The target was a bacterial DUF5615 family PIN-like protein, possibly a single domain of it: MRTDAPGIADTEVLNRAQGDERILLTFDKDFGKLAFRSHLPATCGIILFRIKAPSGIVVAQKVAIAIASRPDWAGHFSVVEDERIRMRVL

The starting design was an 87-residue minibinder: SNNNERHAIPVKDFNKMSREARAYLGLAFGALLAAMKDGPPSKEEKKEFFEIANEVKKEIKKRGLSKEEIRTIEEAIDTLEKMVAAQ

The site combined a strand edge, around target I23 to L25, with a largely hydrophobic surface that included target F27, F49, V59 and I67. The binder laid its own strand along that edge and set its second helix against the surface. Nothing was tested at the bench: all structures and effects on binding were a model's predictions. Each trial was built on the best design so far, called the reference, and compared with it.

Trial 1 made the edit L33F in the binder's second helix, where leucine touched target F27 and V59. The variant ranked about level with the reference and was not kept. Phenylalanine held those contacts and also reached target F49 and I51, suggesting room for a ring but little reward for filling it.

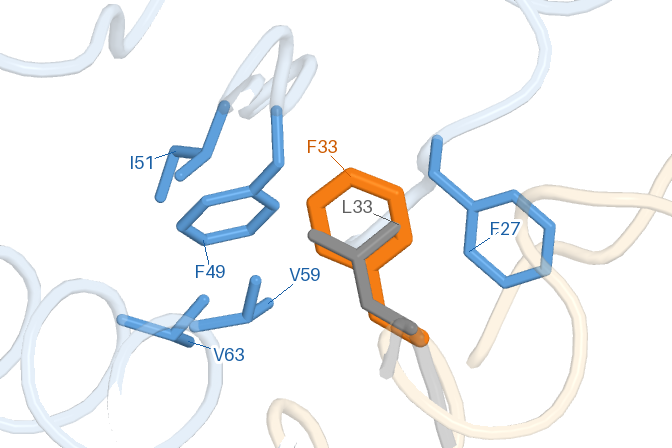
L33F among target F27, F49, I51, V59 and V63, with the old side chain gray, the new one orange and target residues blue. Here and below, any dashes link polar atoms that lie close in one sampled model; the text counts only contacts that most of the models share.

Trial 2 tried R22I in the same helix. The arginine had hydrogen-bonded to the backbone of target I67, A68 and R70 and rested against P71. This design came out ahead in the prediction and became the reference. Isoleucine kept only nonpolar contact with target I67 and A68, and the binder shifted: its S1 bonded to target D10 and its E5 backbone to target T26 and F27, while its I9 lost a backbone bond to target L25. The gain may have come from that repositioning more than from the isoleucine's own contacts.

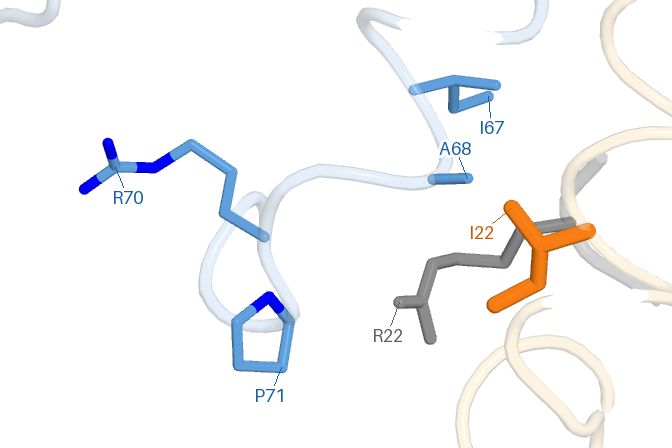
R22I beside target I67, A68, R70 and P71.

Trial 3 introduced A8S in the binder's strand, where alanine lay against target R22. Predicted binding was stronger, and the edit was carried forward. Serine hydrogen-bonded to target R22 through both backbone and side chain and touched target L24. A small polar residue probably suited this spot because it could engage the arginine without crowding the paired strands.

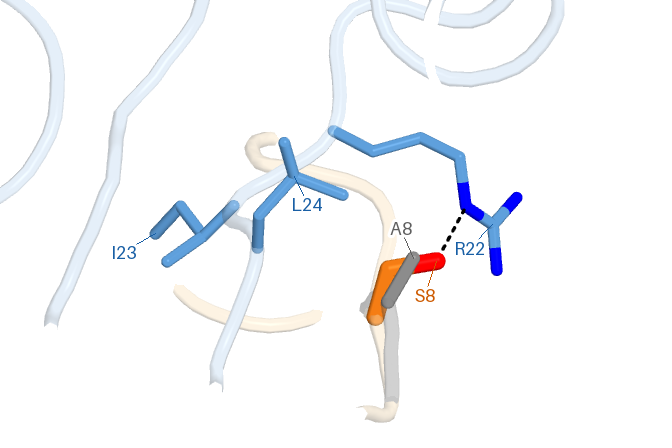
A8S with target R22, I23 and L24.

Trial 4 combined H7I with I22R, a return to the starting arginine. Binder H7 had paired its backbone with target L25, and I22 had touched target I67 and A68. The pair outperformed the reference in silico and replaced it. I7 kept the backbone pairing, binder R22 regained its bonds to the backbone of target I67, A68 and R70, and binder R19 met target A68 and S69. Isoleucine favors strands, and arginine suits the exposed carbonyls at a helix end, but neither edit could be credited alone.

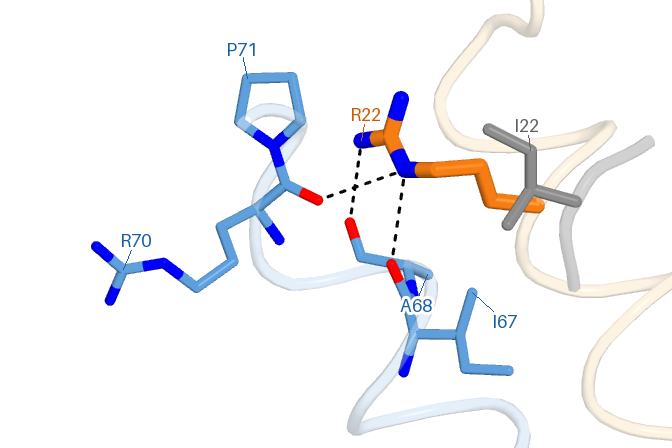
I22R next to target I67, A68, R70 and P71.

Trial 5 applied R22F to that arginine, with its bonds to the end of the target helix. The ranking was essentially unchanged, so arginine stayed. The ring lay against target I67, A68, P71 and W73, and this nonpolar contact may have offset the lost hydrogen bonds.

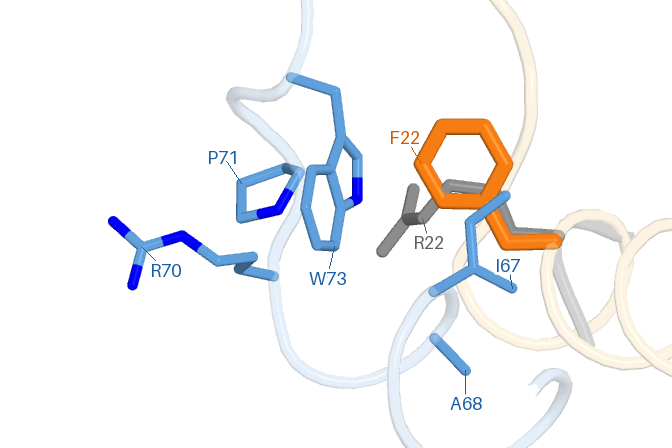
R22F with target I67, A68, R70, P71 and W73.

Trial 6 tested L32H, at a second-helix leucine that leaned on target F27. Predicted binding was much the same, and the reference stood. Histidine still touched F27, suggesting that this contact did not require an aliphatic side chain.

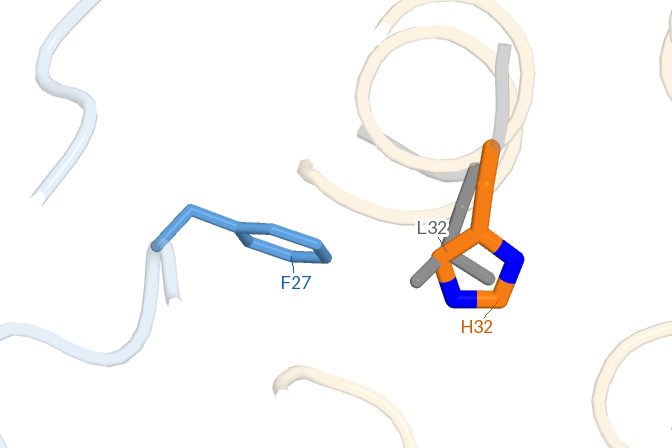
L32H beside target F27.

Trial 7 placed G26F in the second helix, where glycine only grazed target A60, V63, A64 and I67. The variant ranked lower and was dropped. The ring reached target L25, F49, V63 and I67, but binder S1 lost its hydrogen bonds to target D10 and D28, and binder E5 its bond to target T26. Bulk beneath the helix may have displaced the binder enough to loosen its N-terminus.

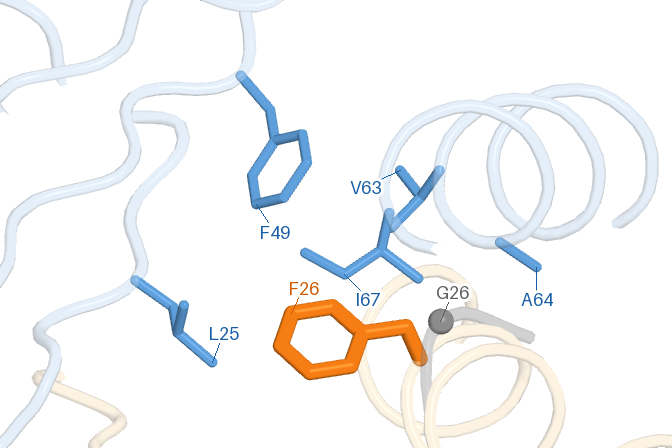
G26F among target L25, F49, V63, A64 and I67.

Trial 8 made the edit R22M, again replacing the binder arginine bonded to target I67, A68 and R70. It finished roughly even in the prediction and was not adopted. Methionine touched target I67 and A68 without hydrogen bonds, a further sign that nonpolar contact could serve here.

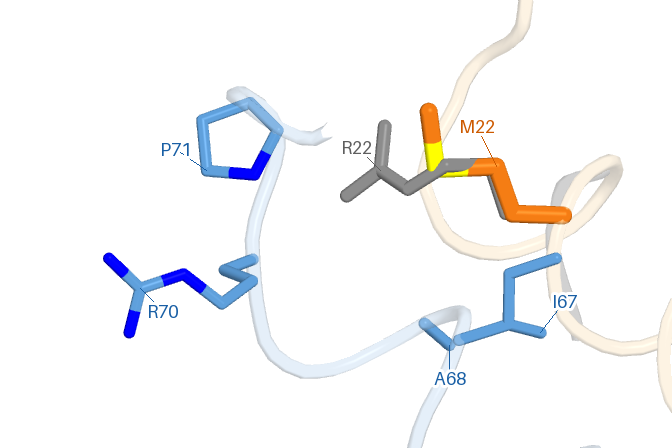
R22M near target I67, A68, R70 and P71.

Trial 9 tried L33Y, at a leucine that by then contacted target F27, I51 and V59. The design performed comparably in silico, and leucine remained. Tyrosine added contact with target F49 and V63 and hydrogen-bonded to the backbone of F49 and I51. As with phenylalanine, the extra contacts brought no advantage, perhaps because leucine already covered the patch adequately.

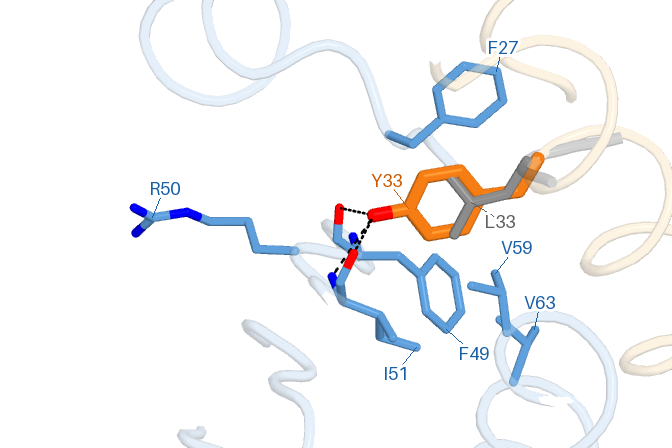
L33Y with target F27, F49, R50, I51, V59 and V63.

Trial 10 put S8P into the strand, where serine bonded to target R22 and touched L24. Predicted binding was far weaker, and the edit was discarded. The proline sat against target V13 and F31 instead, the strands paired in a different register, and binder S1 and E5 lost hydrogen bonds. Proline lacks both a hydroxyl and a backbone NH, which probably made the previous pairing hard to hold.

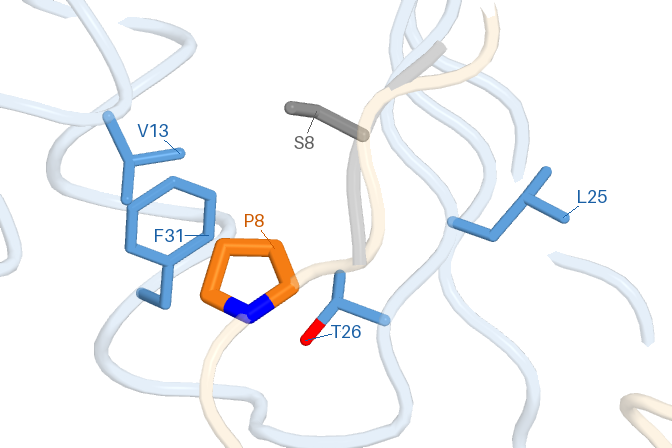
S8P with target V13, L25, T26 and F31, the old binder laid onto the new pose.

Trial 11 paired S8N with G30A. The serine had engaged target R22 and L24, while the second-helix glycine made only glancing contact with target V59, A60 and V63. This variant came out far behind in the prediction, and neither edit was kept. Asparagine retained a side-chain bond to target R22 but lost the backbone one, and alanine pressed on target A60 and V63. A disturbed strand, a crowded helix or both could have been responsible.

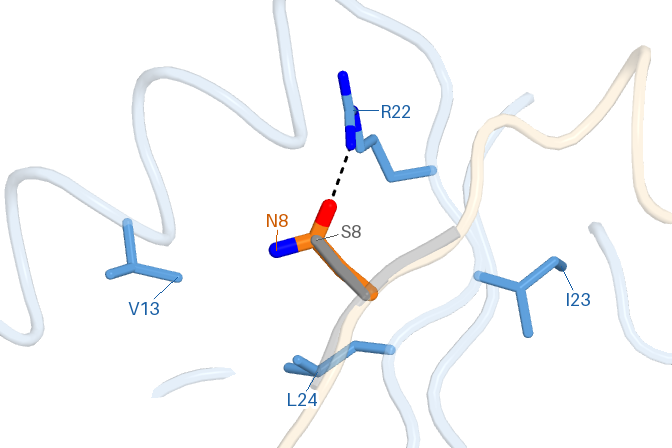
S8N beside target V13, R22, I23 and L24.

Trial 12 introduced N2T in the N-terminal loop, where asparagine made a backbone hydrogen bond to target D28. The ranking hardly moved, leaving the reference in place. Threonine had no lasting contact with the target, so that bond probably contributed little.

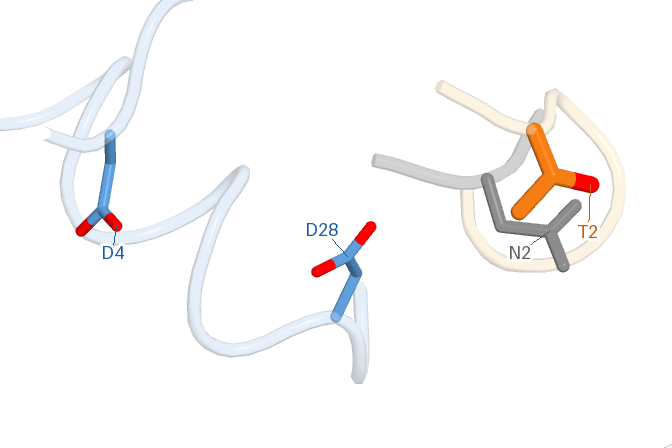
N2T with target D4 and D28.

Trial 13 combined S8P, at the serine bonded to target R22, with M83I, at a fourth-helix position that had no consistent target contact. The design underperformed in silico by a wide margin and was set aside. Proline stayed against target R22 this time but made no hydrogen bond to it, and binder I83 remained off the interface. Since S8P alone had been similarly costly, it was the likelier cause.

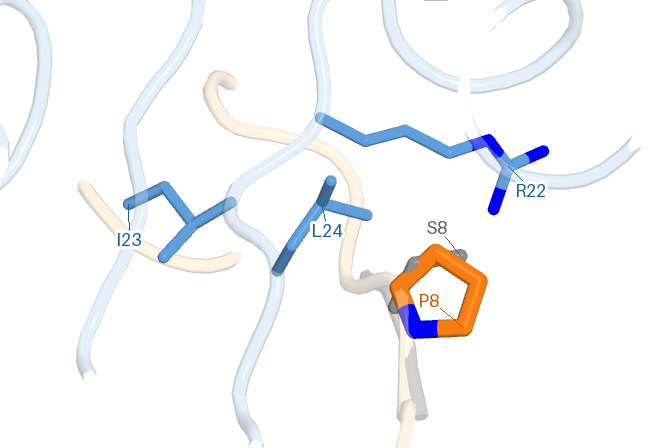
S8P next to target R22, I23 and L24.

Trial 14 joined E5N to L32F. Binder E5 had made backbone bonds to target T26 and F27, with its negative charge close to that of target D28, and L32 had touched F27. Predicted binding stayed about the same, and neither edit went forward. Asparagine kept the backbone bonds and added side-chain bonds to target T26 and D28, while binder F32 still met target F27. Removing the like charge thus gave no evident gain, at least in this combination.

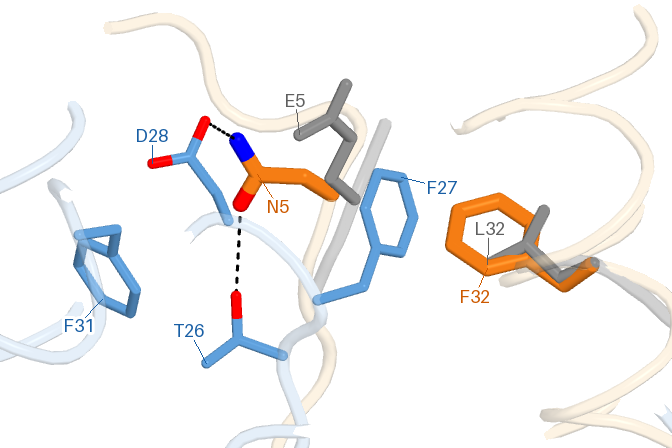
E5N and L32F with target T26, F27, D28 and F31.

Trial 15 coupled E5D, at the same glutamate beside target D28, with A31F, at a second-helix alanine that just brushed target A60. The result ranked on a par with the reference, which was retained. Aspartate preserved the backbone bonds and the like charge, and phenylalanine reached target I57 and A60, while binder S1 lost its hydrogen bonds. Position 5 seemed to work mainly through its backbone.

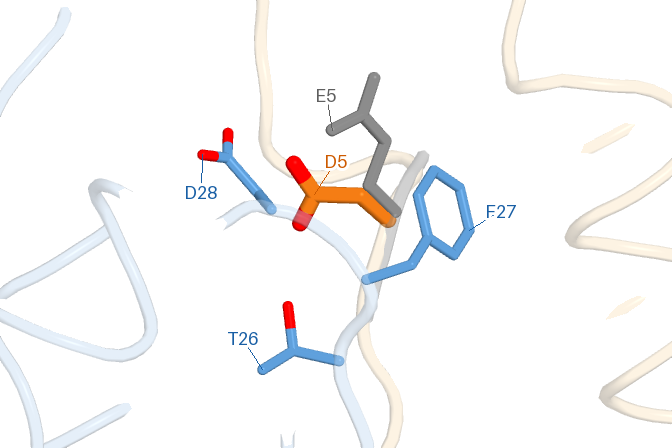
E5D beside target T26, F27 and D28.

Trial 16 tested S8Y at the strand serine that bonded to target R22 and contacted L24. It ranked lower, and serine was kept. Tyrosine spread across target R16, A17, R22 and L24 without the hydrogen bonds, and binder R6 lost its salt bridge to target D10. The broader contact apparently could not replace those polar interactions.

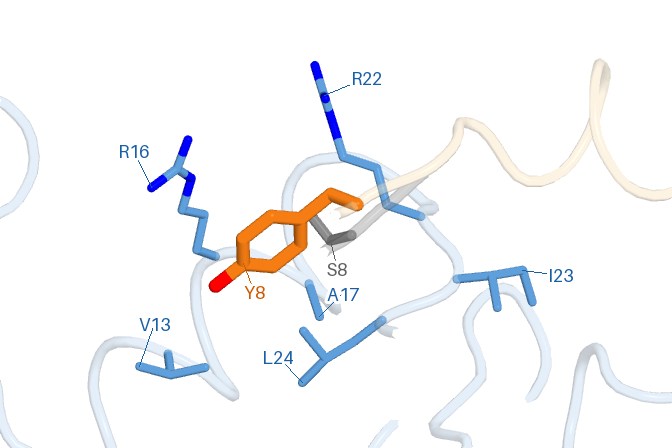
S8Y among target V13, R16, A17, R22, I23 and L24.

The best design overall was the one from trial 4. It differed from the start only by H7I and A8S, yet ranked far higher and had a confidently predicted interface. Its sequence was: SNNNERISIPVKDFNKMSREARAYLGLAFGALLAAMKDGPPSKEEKKEFFEIANEVKKEIKKRGLSKEEIRTIEEAIDTLEKMVAAQ

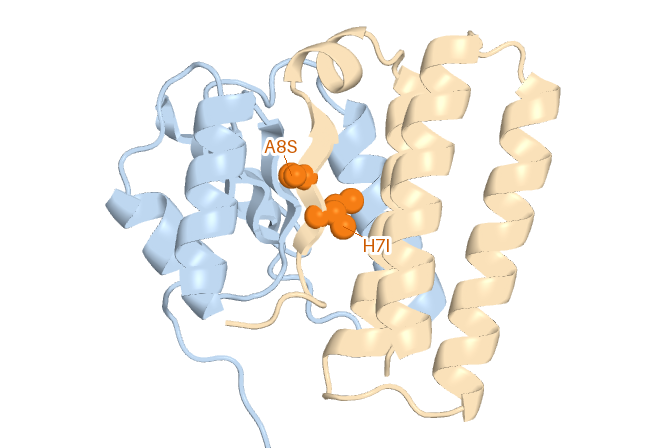
The whole final complex, with the target pale blue, the binder pale orange and side chains that differ from the start as orange spheres.

The predictions favored a binder whose backbone paired along target E21 to F27, through binder positions 5, 7, 9 and 11, with binder R6 forming a salt bridge to target D10. Position 8 did best with serine, small and able to hydrogen-bond to target R22. Isoleucine fitted position 7, although it was never tested alone. On the second helix, binder L27, F29, L33, A34 and M36 supplied hydrophobic cover for the surface around target F27, F49, V59 and A60. Position 33 accepted leucine or an aromatic ring, position 32 tolerated rings too, and position 22 took arginine or a sizeable nonpolar residue.

The predictions disfavored proline and tyrosine at binder position 8, a bulky ring in place of G26, and S8N together with G30A. They gave no reward for larger side chains that merely touched more of the target, and leaned instead toward a close-lying helix beside an undisturbed strand pairing.